Student: What is the target, and how does the starting antibody sit on it?

The target, a MarR family transcriptional regulator from Streptomycetaceae: MPGALRQLVIDHLRAHPDEAFTATKISRVIEKSSGAIANALDKLVKDGVADQMSDRPGTYRMATPNDKA

The starting Fv: VH: QVQLVQSGAEVKKPGSSVKVSCKASGGTSNVYRISWVRQAPGQGLEWMGWILAGFGETNYAQKFQGRVIITADESSNTAYMELNSLKSEDTAVYYCAKRLISFVTDDDDNDYRYKFIWGQGTMVTVSS VL: DIVLTQTPLSLPVSLGDQASISCRSSQSVVGYYGDTLLHWYLQKPGQSPKLLIYKVSNRASGVPDRFSGSGSGTDFTLKISRVEAEDLGVYFCSQIDQSGTLTFGAGTKLELK

Tutor: It has no convincing placement yet. All the structures and binding outcomes here come from prediction, not from measurement. Numbering runs sequentially along each chain.

Student: The first step puts arginine in place of heavy Asp106, in CDR-H3. Keep it or drop it?

Tutor: Drop it; predicted binding suffers. Neither version settles on the target, so no contact explains the cost of reversing this charge.

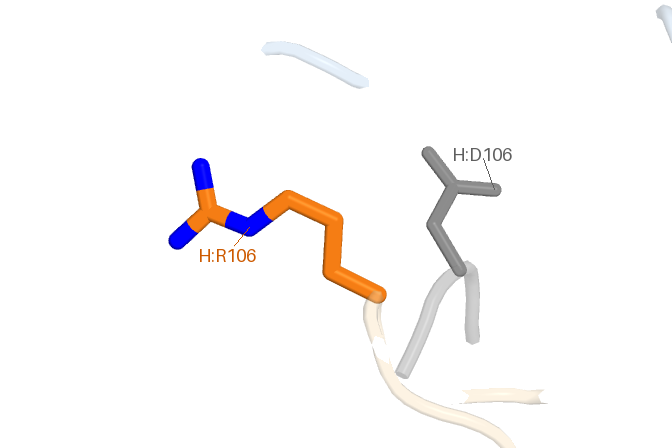
Heavy Arg106 in orange and the old aspartate in gray, with no target residue (blue in these close-ups) near enough to draw. In every panel, a dashed line is a polar contact in that particular model; the description keeps to bonds found in a majority of the models.

Student: What is your verdict on isoleucine in place of heavy Leu52, in CDR-H2?

Tutor: Favourable; predicted binding goes up. A definite pose appears, with Ile52 against target Pro17. Branching nearer the backbone may suit that ring better. This becomes the parent sequence.

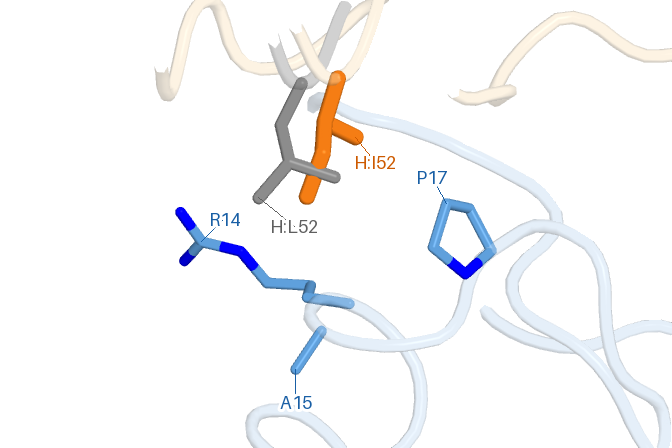
Isoleucine replacing heavy Leu52, near target Arg14, Ala15 and Pro17.

Student: In CDR-H3, do proline in place of heavy Leu100 and isoleucine in place of heavy Val104 enhance affinity?

Tutor: Yes, modelled affinity is enhanced, and both stay. Proline, like leucine, only grazes target Asp18. Ile104 retains valine's packing on target Glu19, Phe21 and Lys25 and its backbone hydrogen bonds to Ala20 and Thr22, and now also packs against Ala20. Either a stiffer loop or fuller packing could be responsible.

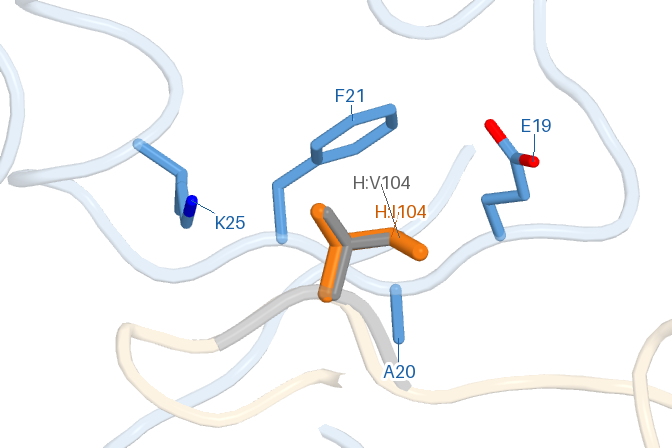
Isoleucine replacing heavy Val104, beside target Glu19, Ala20, Phe21 and Lys25.

Student: Is binding diminished with leucine in place of heavy Ile52, histidine in place of heavy Ile104 and glutamine in place of heavy Asp108?

Tutor: Yes, sharply in the prediction, so the parent stands. Leu52 still meets target Pro17. His104 hydrogen-bonds to target Glu19 but stops packing on Ala20, and Gln108 loses a faint touch on Lys25. Heavy Arg33 also releases target Pro17 and Asp18. This step alone cannot apportion blame.

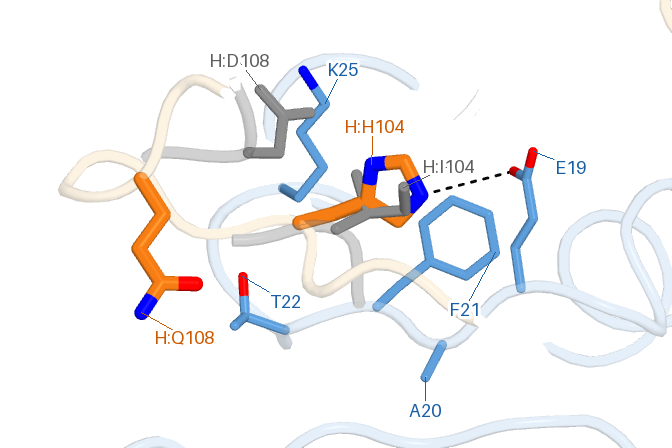
Heavy His104 and Gln108, with target Glu19, Phe21 and Lys25.

Student: Are phenylalanine in place of heavy Ile101 and asparagine in place of heavy Phe103 likely to strengthen binding?

Tutor: No, they are predicted to be neutral, and neither is kept. Phe101 extends its contacts from target Asp18 and Arg61 to Glu19, Ala20 and Met53. Asn103 hydrogen-bonds to target Thr59 but gives up the ring's packing on Ala20 and Met53. Gains and losses may cancel.

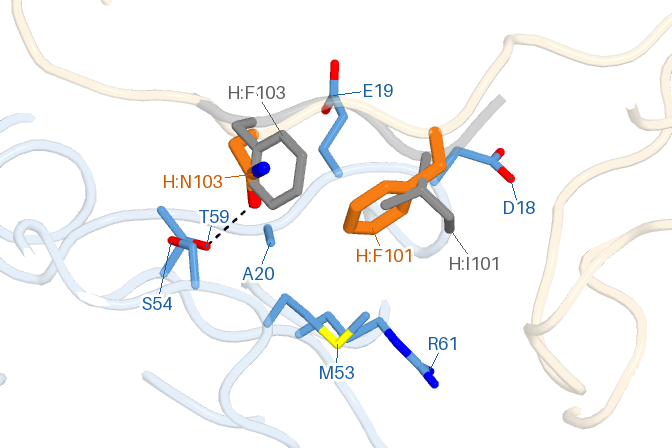
Heavy Phe101 and Asn103, with target Ala20, Met53, Thr59 and Arg61.

Student: Would you keep leucine in place of heavy Ile52 on its own?

Tutor: Drop it; computed binding suffers badly. The pose becomes uncertain, and the Pro17 contact on the target with it. These residues are isomers, so shape apparently matters here. Leucine could also account for much of the earlier triple mutation's loss.

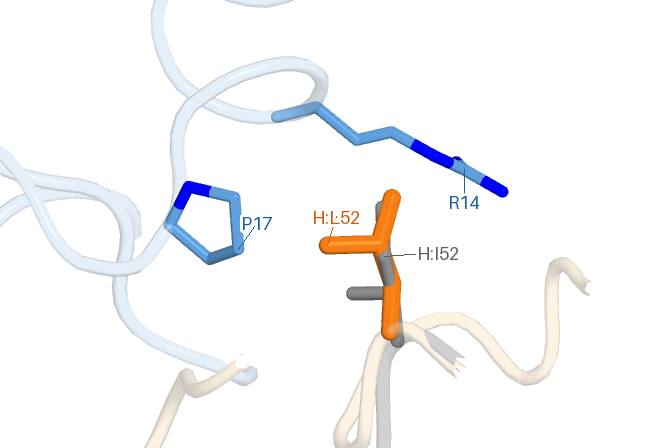
Leucine replacing heavy Ile52, near target Arg14 and Pro17.

Student: How do you judge valine in place of light Ile96, in CDR-L3?

Tutor: Favourably; predicted binding rises, and it joins the parent sequence. Neither residue steadily touches the target. Heavy Arg113 trades its salt bridge with target Glu19 for packing, but that does not clearly explain the gain.

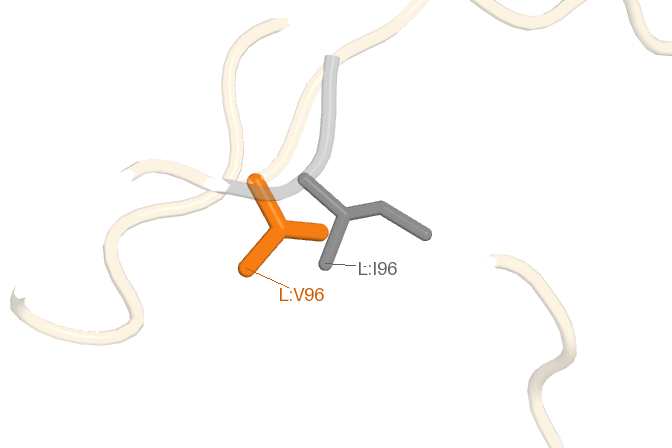
Valine replacing light Ile96, with no target residue close by.

Student: Does histidine in place of heavy Arg99, in CDR-H3, enhance affinity?

Tutor: No, expected affinity is greatly diminished, so arginine stays. It forms a salt bridge with target Glu19, while the variant has no reliable pose. Histidine, shorter and mostly uncharged, probably cannot stand in.

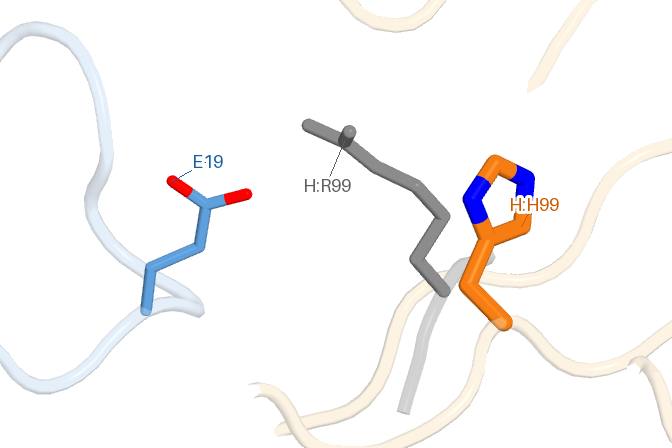
Histidine replacing heavy Arg99, near target Glu19.

Student: Is binding diminished with threonine in place of heavy Pro100?

Tutor: Yes, severely in the model, and the pose is no longer dependable. Proline stays. It hardly reaches target Asp18, so its value may lie in restraining the loop's backbone.

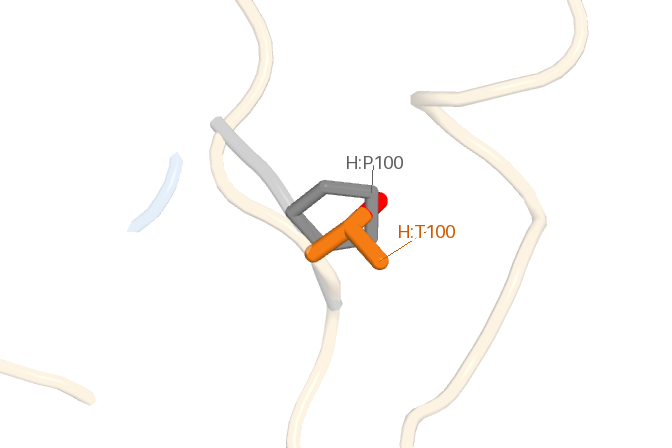
Threonine replacing heavy Pro100, with no target residue near enough to draw.

Student: Is glutamine in place of heavy Thr105 likely to strengthen binding?

Tutor: No, it is predicted to weaken it greatly, leaving the placement unresolved. Threonine, which we retain, nestles against target Thr22 and Pro57. A longer, floppier side chain may fit poorly there.

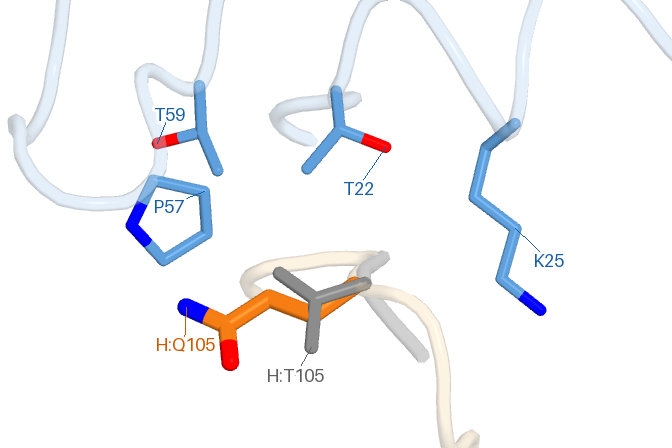
Glutamine replacing heavy Thr105, among target Thr22, Lys25, Pro57 and Thr59.

Student: Keep or drop tyrosine in place of heavy Ser29, in CDR-H1, with phenylalanine in place of heavy Ile52?

Tutor: Drop them; predicted binding falls steeply. Phe52 still packs on target Pro17, but Tyr29 loses serine's hydrogen bond to target Arg61. Heavy Val31 and Arg33 lose backbone bonds to target Arg61 and Asp18, respectively. Either bulky ring might be displacing the loop.

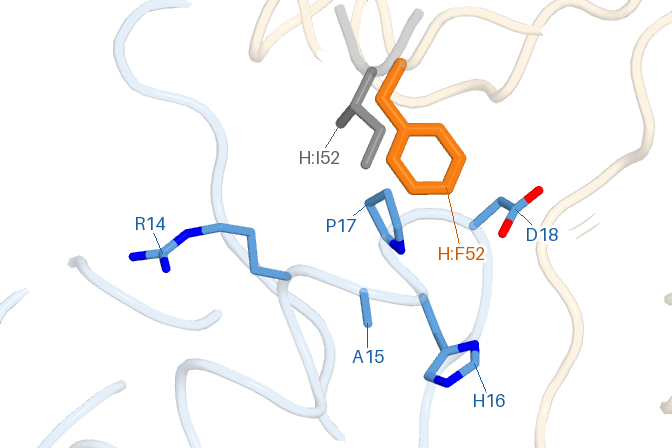
Phenylalanine replacing heavy Ile52, near target Arg14, Pro17 and Asp18.

Student: Your verdict on tyrosine in place of heavy Phe103, with leucine in place of light Tyr33, in CDR-L1?

Tutor: Favourable; modelled binding goes up, and both carry forward. Tyr103 preserves the ring's packing on target Ala20, Met53 and Thr59 and adds Ser54. Leu33 leaves target Lys25 and brushes Val29, while light Tyr32 gains a hydrogen bond to target Glu19 and packing on Phe21. The credit cannot be divided.

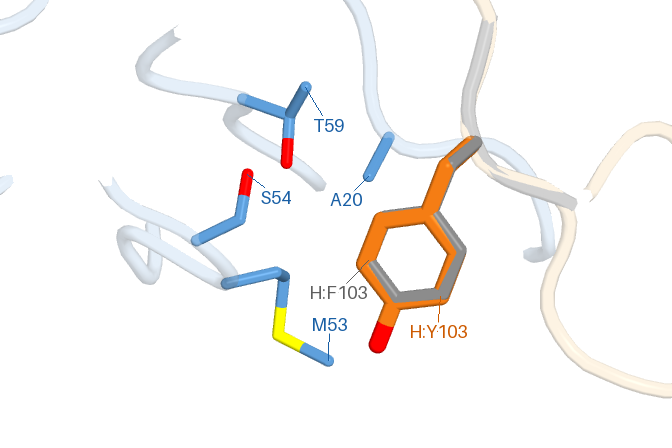
Tyrosine replacing heavy Phe103, against target Ala20, Met53, Ser54 and Thr59.

Student: Do phenylalanine in place of heavy Arg33 and glutamine in place of heavy Ile101 enhance affinity?

Tutor: No, computed affinity is much diminished, with no settled pose, so both go. Arg33 hydrogen-bonds to target Ala15's backbone, which a phenyl ring cannot do, and also holds Pro17 and Asp18. Ile101 packs on target Arg61. Either loss could matter.

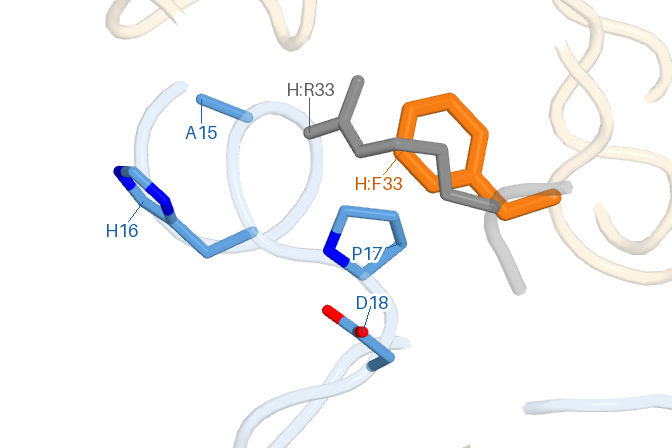
Phenylalanine replacing heavy Arg33, near target Ala15, Pro17 and Asp18.

Student: Is binding diminished with leucine in place of heavy Ile34, in CDR-H1?

Tutor: No, predicted binding is about level, and the parent stands. Neither residue has a lasting target contact. Heavy Lys98 loses a salt bridge with target Asp18, at no evident cost.

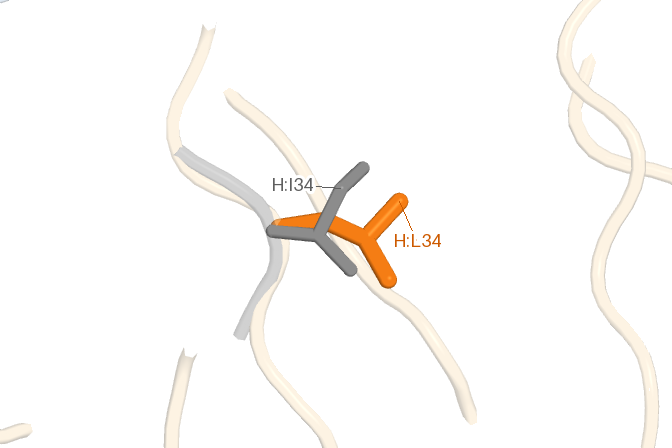
Leucine replacing heavy Ile34, with no target residue close by.

Student: Are tyrosine in place of heavy Asn30 and leucine in place of light Tyr32 likely to strengthen binding?

Tutor: No, the prediction is neutral, so neither is adopted. Heavy position 30 goes from skimming target Thr64 to packing on Arg61, while heavy Ser29 loses its bond to that arginine. Light Leu32 surrenders target His16, Glu19 and Phe21 and only grazes Val29. Light Leu33 perhaps compensates by settling on target Lys25 and Val29.

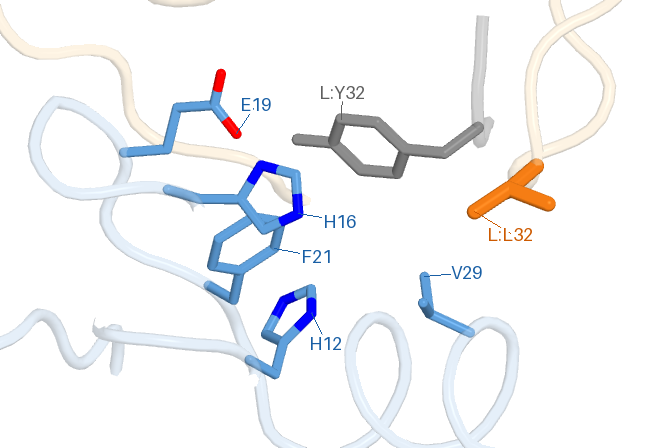
Leucine replacing light Tyr32, near target His16, Glu19, Phe21 and Val29.

Student: Would you keep tryptophan in place of heavy Phe55, threonine in place of heavy Ile104 and glycine in place of heavy Asp106?

Tutor: Drop them; expected binding suffers heavily, and no clear pose remains. In the parent, Phe55 of CDR-H2 lies on target Arg14, Met62 and Thr64, Ile104 covers Phe21, and Asp106 just reaches Lys25. Added bulk, lost hydrophobic surface or a looser backbone could each contribute.

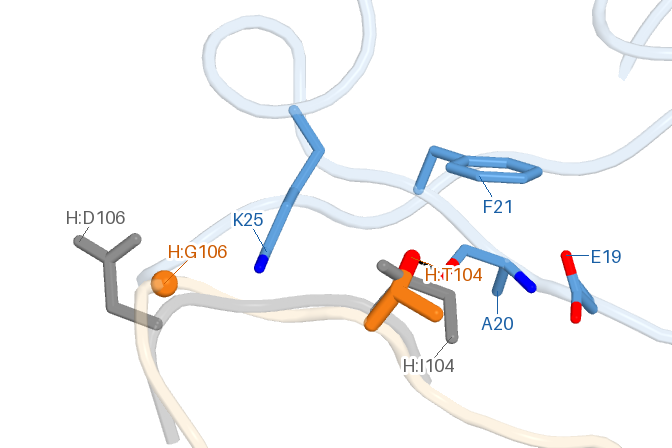
Heavy Thr104 and Gly106, with target Glu19, Ala20, Phe21 and Lys25.

Student: What about methionine in place of heavy Phe55, tyrosine in place of heavy Asp106 and methionine in place of light Tyr32?

Tutor: Unfavourable; predicted binding goes far down, and the parent stands. Met55 retains only target Arg14, Tyr106 turns from Lys25 to Pro57, and Met32 retains only Val29. Contacts thin out in several places, with no single culprit identifiable.

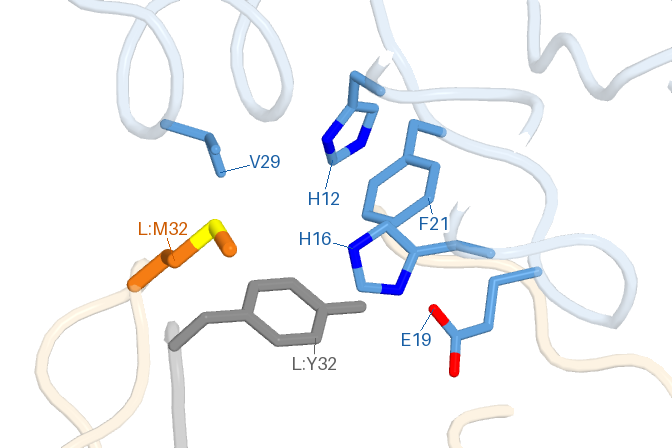
Methionine replacing light Tyr32, near target His16, Glu19, Phe21 and Val29.

Student: Do leucine in place of heavy Phe55, lysine in place of light Tyr32 and phenylalanine in place of light Leu38 enhance affinity?

Tutor: Yes, modelled affinity is enhanced, and all three stay. Leu55 holds target Arg14 and Met62, though not Thr64. Lys32 sheds tyrosine's contacts, barely reaching target Val29, and position 38 remains off the interface. Light Leu33 now packs on target Lys25, Arg28 and Val29, which may help, though no mutation is isolated.

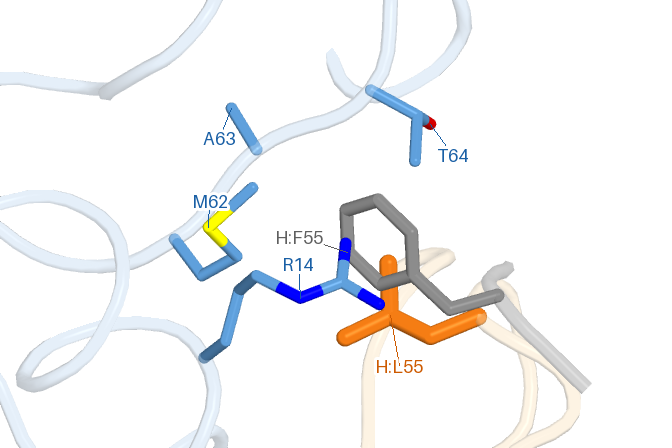
Leucine replacing heavy Phe55, near target Arg14, Met62, Ala63 and Thr64.

Student: Which design comes out best overall?

Tutor: That last variant, with a confident interface and far better predicted binding than the start: VH: QVQLVQSGAEVKKPGSSVKVSCKASGGTSNVYRISWVRQAPGQGLEWMGWIIAGLGETNYAQKFQGRVIITADESSNTAYMELNSLKSEDTAVYYCAKRPISYITDDDDNDYRYKFIWGQGTMVTVSS VL: DIVLTQTPLSLPVSLGDQASISCRSSQSVVGKLGDTLFHWYLQKPGQSPKLLIYKVSNRASGVPDRFSGSGSGTDFTLKISRVEAEDLGVYFCSQVDQSGTLTFGAGTKLELK

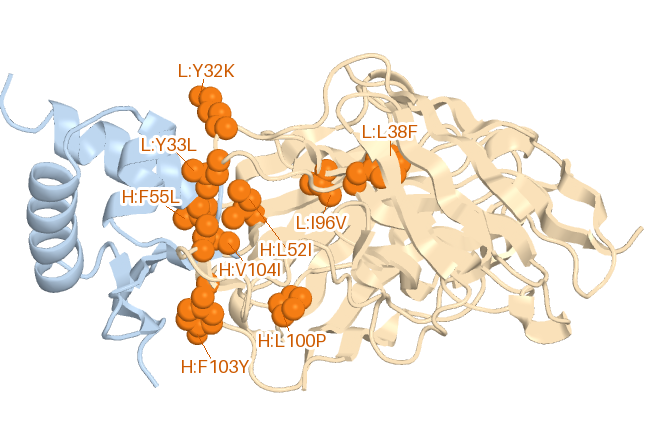
The final complex, target pale blue and binder pale orange, with side chains changed from the start as orange spheres.

Student: So what does this target want from a binder?

Tutor: The predictions favour a CDR-H3 that pairs backbone to backbone with target residues 18 to 22, through heavy Ser102 and Ile104. Around that pairing they favour hydrophobic heavy Ile101 on target Met53 and Arg61, aromatic Tyr103 over Ala20 and Met53, Ile104 on Phe21, and compact Thr105 by Pro57. Heavy Pro100 and Arg99 appear to support the arrangement.

Target Pro17 prefers heavy Ile52, with heavy Arg33 bonding to the backbone nearby. Heavy Ser29 and Val31 hold target Arg61, heavy Leu55 covers Arg14 and Met62, and light Leu33 rests on Lys25, Arg28 and Val29. Acidic heavy Glu57 and Asp106 form salt bridges with target Arg14 and Lys25.

On the heavy chain, the predictions argue against leucine at 52, histidine at 99, threonine at 100, glutamine at 105 and arginine at 106. Polar residues at 104 and new rings at 29, 33 or 52 are also suspect, though they appear only alongside other mutations.